# Side-chain substitutions in a minibinder against a winged helix-turn-helix protein

The target is a winged helix-turn-helix domain-containing protein from Micromonosporaceae, possibly one domain of a longer chain. Its site is formed largely by helices, with a leucine-rich surface bordered by loops and by polar and charged side chains. The binder is a helical miniprotein of 73 residues.

Target sequence: MTERETAQAWAKVRSGGPQRVPPGGQTPLGVRRLVTEDAQAAWLLPELPESAGPAVLAEYGLPGNALTDPRGSLRALAACLRCCWVDPGDEIWPGVPAPLPEVAAVFAQLTPGRDQPTRHRTLLGGIRRLAAAGWLRFDERTRTVRLGPRVAAWSPLELSTLRELWRMIPAATGQQPSAGAAR

Starting binder sequence: GLSETLRIKLRRIALARSTSRRDGFSPTFLDFLFEFLEAYVSMFPEEEREEGRRMVEEFRRELEEEEEERRRR

Here is the predicted structure of the unmutated complex.
Amino acid sequence: MTERETAQAWAKVRSGGPQRVPPGGQTPLGVRRLVTEDAQAAWLLPELPESAGPAVLAEYGLPGNALTDPRGSLRALAACLRCCWVDPGDEIWPGVPAPLPEVAAVFAQLTPGRDQPTRHRTLLGGIRRLAAAGWLRFDERTRTVRLGPRVAAWSPLELSTLRELWRMIPAATGQQPSAGAAR
Amino acid sequence: GLSETLRIKLRRIALARSTSRRDGFSPTFLDFLFEFLEAYVSMFPEEEREEGRRMVEEFRRELEEEEEERRRR
Repeated sequence: MTERETAQAWAKVRSGGPQRVPPGGQTPLGVRRLVTEDAQAAWLLPELPESAGPAVLAEYGLPGNALTDPRGSLRALAACLRCCWVDPGDEIWPGVPAPLPEVAAVFAQLTPGRDQPTRHRTLLGGIRRLAAAGWLRFDERTRTVRLGPRVAAWSPLELSTLRELWRMIPAATGQQPSAGAAR
Repeated sequence: GLSETLRIKLRRIALARSTSRRDGFSPTFLDFLFEFLEAYVSMFPEEEREEGRRMVEEFRRELEEEEEERRRR
């Protein structure tokens, strides 16, 4: 692999807040280290357990973990996973971009009984908090969501469990299925 | 229905956990897992929800016990 290809691979993983460090540095506890092929730099990805302290997260330019927020951020993440990880046989990260309305359609099915304006505010708030924490990337201009690099830090056991859960999350077409073609 | 689908999925997750040598579920992942399972149960008719919640709660206790056991090793 060429130096250029290595740099391109590292550029792909840095978007959620990965930290670029000198190649000879120590790897903080609970972090995955990717040394460039030319050994001139290393990228630190957050594979931290939730118990990792704030000081370690700050070295990566990542804010604290937002997944304990009681305002429904976890259901927003599930909706984003369903839309951005289209084929669970593929690697989960970086996935594909998804338009916000598609994510909202899945989120609505995961939050029955809420009125539409409240649901929309909850989803946007959740997406923004998850993006600040590196779980998502949200482009405010285009209103599109991508998975952030922190999802790639989950273990093989956790990823296999996500594959089981993915099949349980309803498709974005739940509000308007492809009935014209299937009828 | 709900209880059949949920039982199959929960059994698969439990089996994968019990056969994993060094991996466990992180607290962050467990929070996500159980919030999703509760959302899934809520998508079904009311008459099925109580059984679904009971199954999820039993599964939570099983996983929490297994994670505590792993930490003691």

All structures and changes in binding described here come from computation, not from measurement. Each mutant carries two substitutions in the binder and is compared with the working design, the best one up to that point.

## Arg17Pro and Thr28Glu

Binder Arg17, in helix 1, grazes target Leu157. Thr28, in helix 2, hydrogen-bonds to target Asn65 and rests on Trp135. Following these substitutions, predicted affinity decreases relative to the starting design.

Glu28 lies against target Asn65, Ala66 and Leu67 without the hydrogen bond, while Pro17 has no steady contact. Either the lost bond or the strain of a proline in a helix could be responsible. Neither substitution is kept.

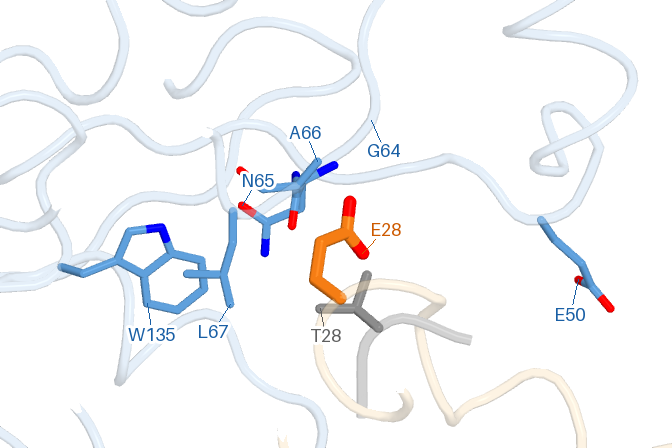
Thr28Glu near target Asn65, Ala66, Leu67 and Trp135, with the old side chain gray, the new one orange and target residues blue. In every panel, a dashed line is a polar contact in that particular model; only those that persist from model to model count as bonds in the text.

## Phe32Thr and Ser42Val

In binder helix 2, Phe32 sits among target Leu77, Ala78, Leu81 and Leu162, while Ser42 skims Arg75, Leu110 and Pro112. This mutant may well bind less tightly than the working design, according to the prediction.

Val42 gains a contact with target Pro112, but Thr32 only brushes the surrounding residues. A small polar side chain probably leaves this hydrophobic pocket underfilled. The pair is set aside.

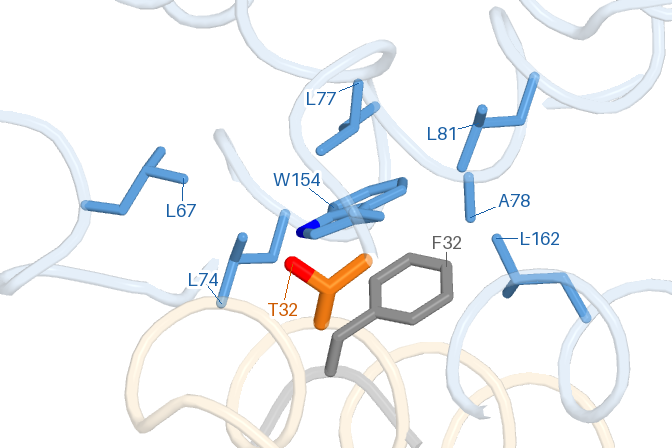
Phe32Thr among target Leu74, Leu77, Ala78, Leu81 and Leu162.

## Asp23Glu and Phe36Val

Binder Asp23, in the loop between the first two helices, touches target Ser155 and Leu157. Phe36, in helix 2, meets target Leu165, Met168 and Ile169. For the binder carrying both substitutions, modelled association is favored over the working design.

Glu23, one methylene longer, hydrogen-bonds to the backbone of target Leu157 and contacts Pro156. Val36 retains only Leu165, while binder Leu37 now meets Met168. The gain could come from the new bond, the repacking or both. This mutant becomes the working design.

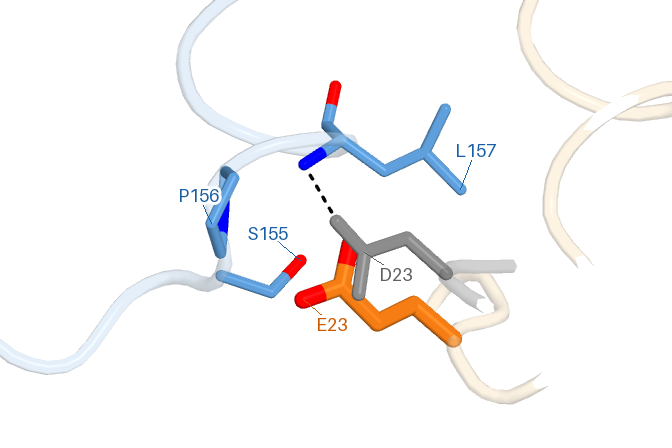
Asp23Glu beside target Ser155, Pro156 and Leu157.

## Phe25Thr and Ala39Leu

Binder Phe25, in the loop, covers target Leu157, Glu158 and Thr161, and Ala39, in helix 2, abuts target Arg75. When both are replaced, predicted binding is greatly weakened.

Thr25 touches only Glu158, and binder Lys9 and Arg12 lose their salt bridges to target Glu164. Leu39 adds a contact with target Leu110. Removing the broad aromatic face is a plausible cause, although crowding by Leu39 cannot be excluded. Both are discarded.

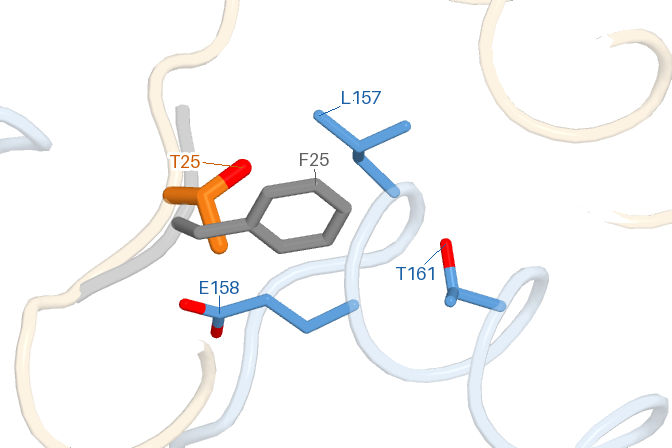
Phe25Thr beside target Leu157, Glu158 and Thr161.

## Arg17Leu and Phe29Pro

Binder Arg17 has only its glancing contact with target Leu157, whereas Phe29, in helix 2, nestles against target Trp154, Glu158, Thr161 and Leu162. The computed affinity of this mutant comes out far behind the working design.

The binder shifts, leaving Pro29 on target Leu67 and Leu17 just reaching Thr161. Proline cannot fill the space of a phenyl ring and may distort the helix, making it the likelier cause. The working design stands.

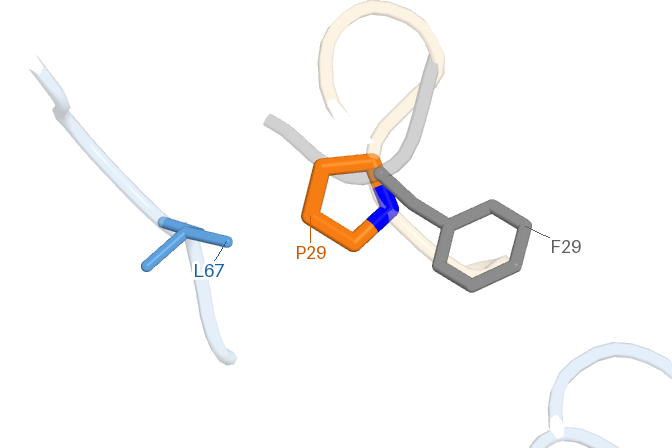
Phe29Pro near target Leu67, with the old binder superimposed on the new pose.

## Gly24Ala and Leu33Ala

Binder Gly24, in the loop, lies lightly against target Ser155, Leu157 and Glu158. Leu33, in helix 2, contacts target Leu165. With alanine at both positions, predicted affinity is maintained.

Ala24 keeps the same faint contacts. Ala33 largely withdraws from Leu165, but binder Leu37 now reaches that residue and may compensate. With no clear gain, neither alanine is retained.

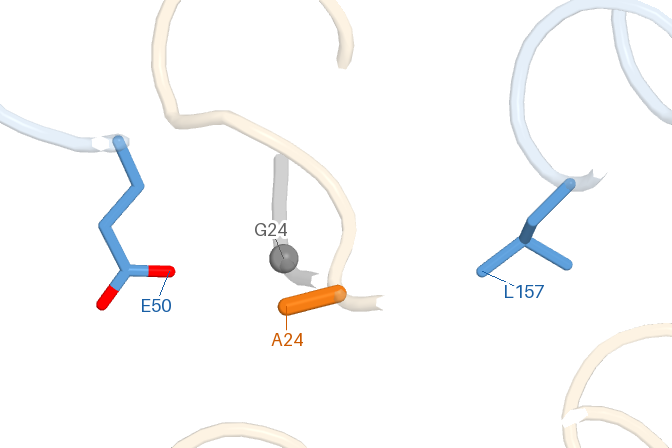
Gly24Ala near target Glu50 and Leu157.

## Ile13Tyr and Asp31Val

Binder Ile13, in helix 1, rests on target Thr161 and Glu164, while Asp31, in helix 2, grazes target Leu74. This mutant is expected to bind much less tightly than the working design.

Tyr13 extends to target Leu165 and Val31 settles on Leu74, while binder Glu23 loses target Pro156. These contacts do not explain so large a decline. Burying the tyrosine hydroxyl or removing the aspartate might be costly. The pair is dropped.

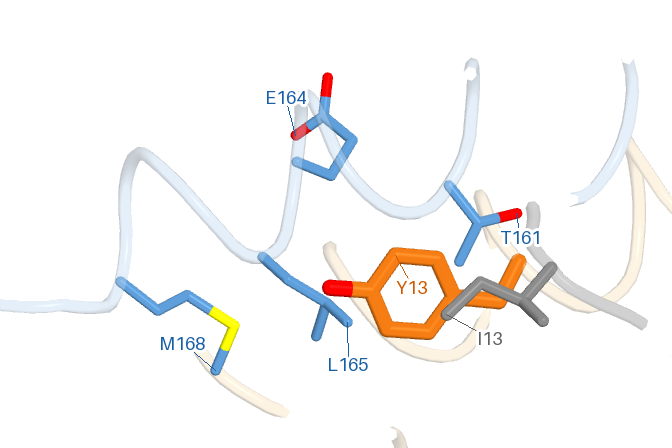
Ile13Tyr against target Thr161, Glu164, Leu165 and Met168.

## Leu6Glu and Glu23Arg

Binder Leu6, in helix 1, just reaches target Met168. Glu23 contacts target Pro156 and Leu157 and hydrogen-bonds to the latter's backbone. For the binder carrying these substitutions, predicted association is strongly disfavored relative to the working design.

The binder moves, Glu6 has no steady partner, and Arg23 touches Leu157 without the hydrogen bond. Arginine's side chain cannot act as an acceptor the way a carboxylate does, which may contribute, though Glu6 could share the blame. Neither is carried forward.

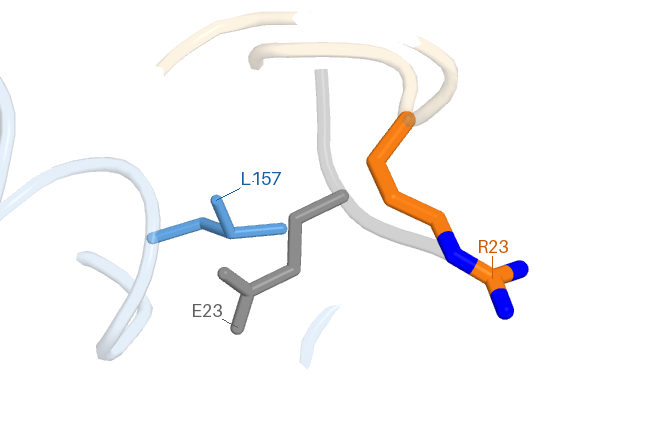
Glu23Arg beside target Leu157, with the old binder overlaid on the new pose.

## Ile13Phe and Leu33Phe

Binder Ile13 contacts target Thr161 and Glu164, and Leu33 contacts target Leu165. When both become phenylalanine, modelled binding is essentially unchanged.

Phe13 adds target Leu165 and Met168, and Phe33 adds Thr161, so more contact need not mean more affinity. Since a ring apparently fits at position 13, bulk alone is unlikely to explain the earlier tyrosine mutant. The working design remains as it is.

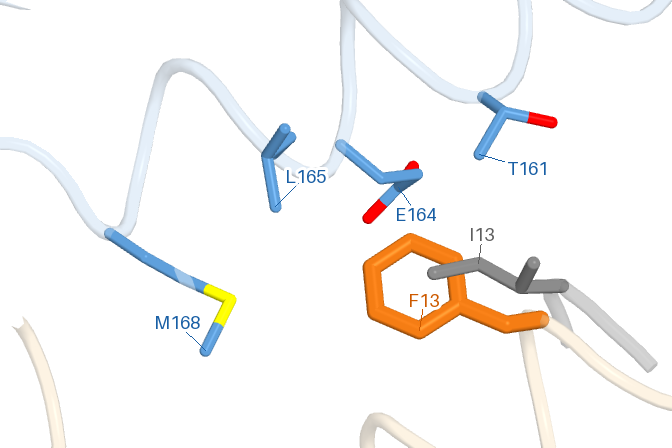
Ile13Phe against target Thr161, Glu164, Leu165 and Met168.

## Phe29Glu and Arg70Glu

Binder Phe29 occupies the space between target Trp154, Glu158, Thr161 and Leu162, while binder Arg70, in helix 3, has no steady target contact. The predicted affinity of this mutant falls far behind the working design.

Glu70 remains out of contact. Glu29 lies close to the like-charged target Glu158, and the binder shifts. Repulsion probably compounds the loss of the ring, a loss shared with the proline mutant. Both substitutions are discarded.

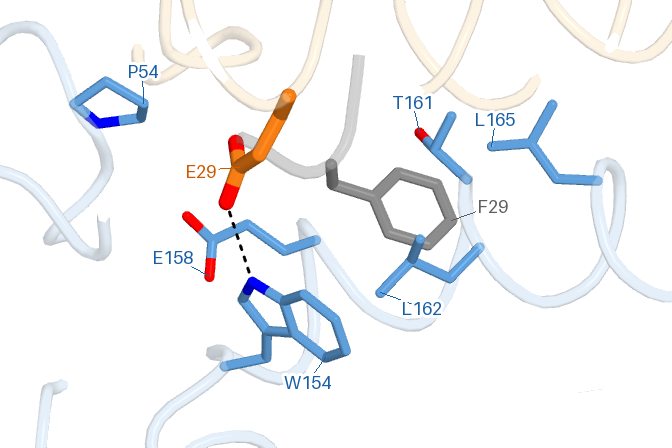
Phe29Glu near target Trp154, Glu158, Thr161 and Leu162.

## Leu37Met and Arg71Met

Binder Leu37, in helix 2, leans on target Met168, and binder Arg71, in helix 3, has no lasting partner on the target. With methionine at both positions, computed affinity holds steady.

Met37 only brushes target Leu165 and Met168, and Met71 stays clear. Close packing at position 37 appears dispensable here. Neither methionine is adopted.

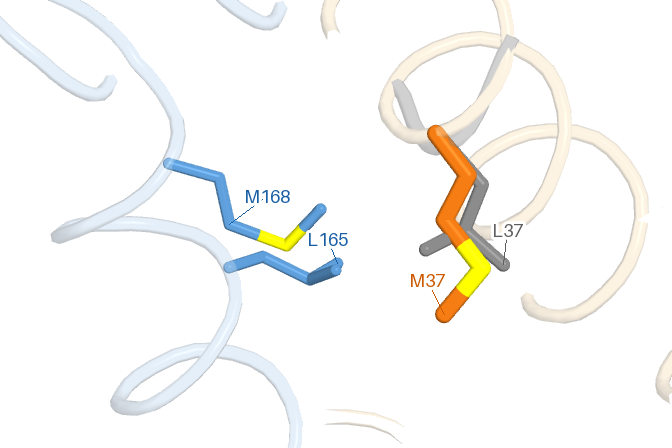
Leu37Met beside target Leu165 and Met168.

## Arg17Val and Glu38Lys

Binder Arg17 grazes target Leu157, and Glu38, in helix 2, grazes target Arg75. The model suggests that this mutant may well bind as tightly as the working design.

Both new side chains keep the same marginal contacts, so even charge reversal near Arg75 seems to matter little. Arginine also looks replaceable at position 17, which further implicates Pro29 in the Arg17Leu mutant. The working design is retained.

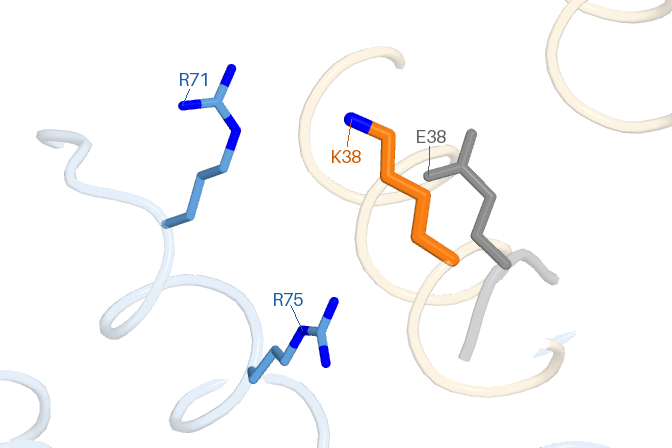
Glu38Lys near target Arg71 and Arg75.

## Phe25Pro and Ser26Pro

In the binder loop, Phe25 covers target Leu157, Glu158 and Thr161, while Ser26 hydrogen-bonds to Glu158 through both backbone and side chain. With two prolines here, predicted association is heavily disfavored relative to the working design.

Pro25 loses Thr161, Pro26 touches Glu158 without bonding, and the binder changes position. Proline has neither an amide hydrogen nor a hydroxyl to offer the carboxylate. That deficit, the missing ring and a stiffer loop may all contribute. The prolines are not kept.

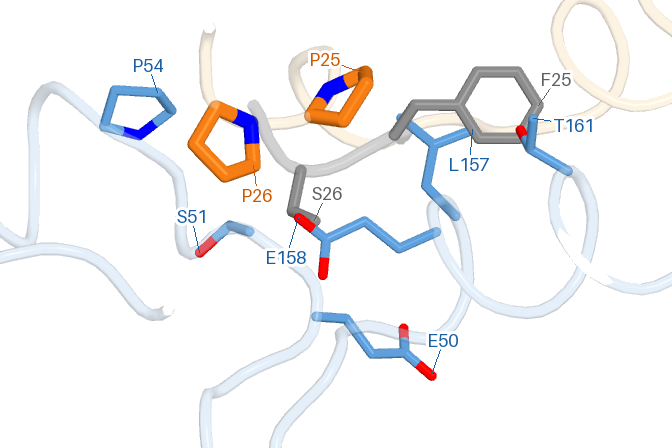
Phe25Pro and Ser26Pro near target Leu157, Glu158 and Thr161.

## Lys9Trp and Ser20Tyr

Binder Lys9, in helix 1, forms a salt bridge with target Glu164 and contacts Met168. Ser20, in the loop, touches target Leu157. When both aromatic residues are introduced, predicted binding stays about the same.

Trp9 trades the salt bridge for packing against target Arg167, Met168 and Ala179, and Tyr20 adds Pro156. Binder Ile13, Glu23 and Met43 each lose a contact, so gains and losses may cancel. The pair is not adopted.

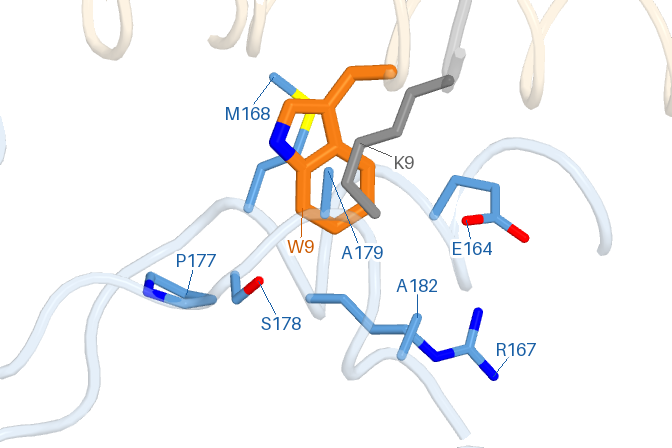
Lys9Trp near target Glu164, Arg167, Met168 and Ala179.

## Ala16Gly and Phe32Glu

Binder Ala16, in helix 1, skims target Leu157, while Phe32 is enclosed by target Leu74, Leu77, Ala78, Leu81 and Leu162. This mutant's modelled affinity comes out far behind the working design.

Glu32 hydrogen-bonds to the backbone of Ala78 but loses Leu81 and Leu162. As with threonine, the pocket is probably underfilled, now with the added cost of burying a charge. Gly16 keeps its faint contact but may loosen the helix. Both are set aside.

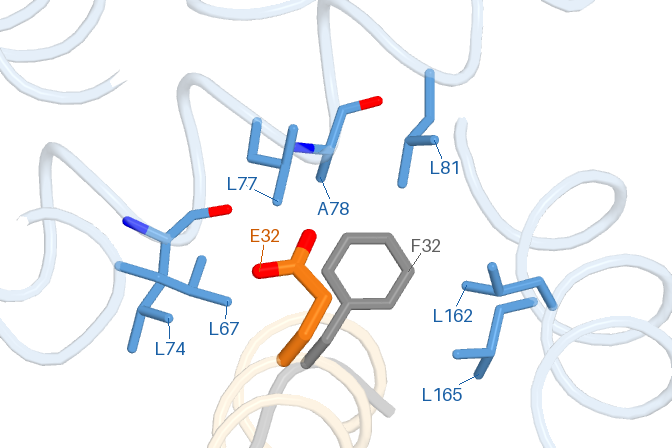
Phe32Glu among target Leu74, Leu77, Ala78, Leu81 and Leu162.

## Ala16Glu and Leu33Met

Binder Ala16 lies just within reach of target Leu157, and Leu33 rests on target Leu165. Following these substitutions, predicted affinity increases over the working design.

Glu16 hydrogen-bonds to target Ser160, and Met33 keeps Leu165. The improvement comes despite binder Lys9 and Arg12 losing their salt bridges to target Glu164. The new bond is a plausible cause, given the apparent tolerance of position 33, but neither substitution is tested alone. This mutant becomes the working design.

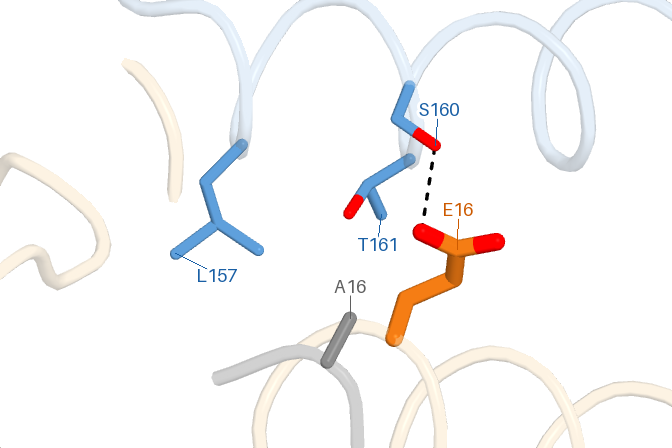
Ala16Glu beside target Leu157, Ser160 and Thr161.

## Arg22Pro and Thr28Glu

Binder Arg22, in the loop, has no steady target contact. Thr28 hydrogen-bonds to target Asn65 and touches Leu67 and Trp135. This mutant is predicted to bind less tightly than the working design.

Pro22 makes no steady contact either, and Glu28 keeps only Leu67. Both Thr28Glu mutants lose Asn65 bonding and Trp135 packing, which suggests that threonine suits this spot, although each also carries a new proline. Neither substitution is kept.

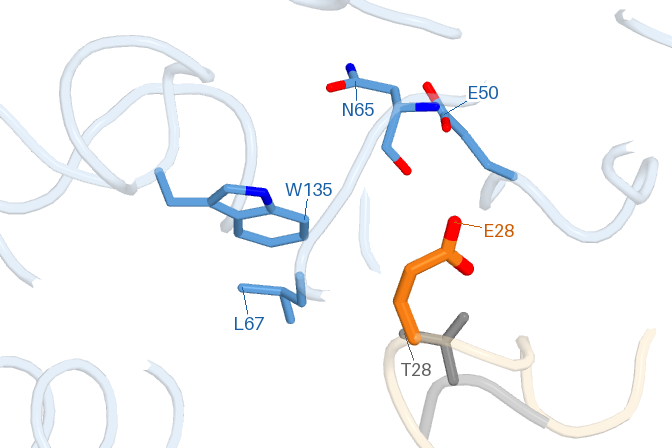
Thr28Glu near target Asn65, Leu67 and Trp135.

## The resulting design

The best design overall carries Ala16Glu, Asp23Glu, Leu33Met and Phe36Val. It is predicted to bind better than the starting design, and its interface is modelled with confidence.

Final binder sequence: GLSETLRIKLRRIALERSTSRREGFSPTFLDFMFEVLEAYVSMFPEEEREEGRRMVEEFRRELEEEEEERRRR

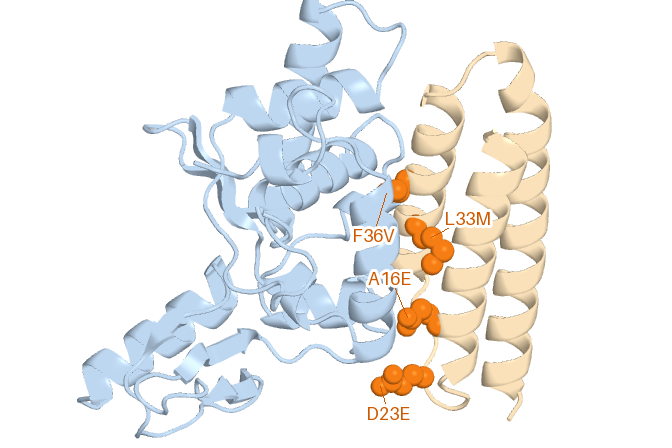
The final complex, with the target pale blue, the binder pale orange and the side chains that differ from the start as orange spheres.

## What this target wants from a binder

The predictions favor large hydrophobic side chains at three binder positions: Phe25 over target Leu157 and Thr161, Phe29 against Trp154 and Leu162, and Phe32 in the pocket of Leu77, Ala78 and Leu81. Around them, they favor well-placed hydrogen bonds, from binder Ser26 to target Glu158, Thr28 to Asn65, and Glu16 to Ser160. Glutamate at 23 and valine at 36 are favored as a pair, although the Glu23 backbone bond is not among the final model's steady contacts.

Binder positions 33, 37 and 38 appear tolerant, and the salt bridges to target Glu164 seem expendable. The predictions argue against small or charged replacements for the three phenylalanines, especially an acid beside target Glu158, and against prolines in the contacting loop or helices. Since every substitution is tested with a partner, these preferences remain inferences, best supported where different mutants agree.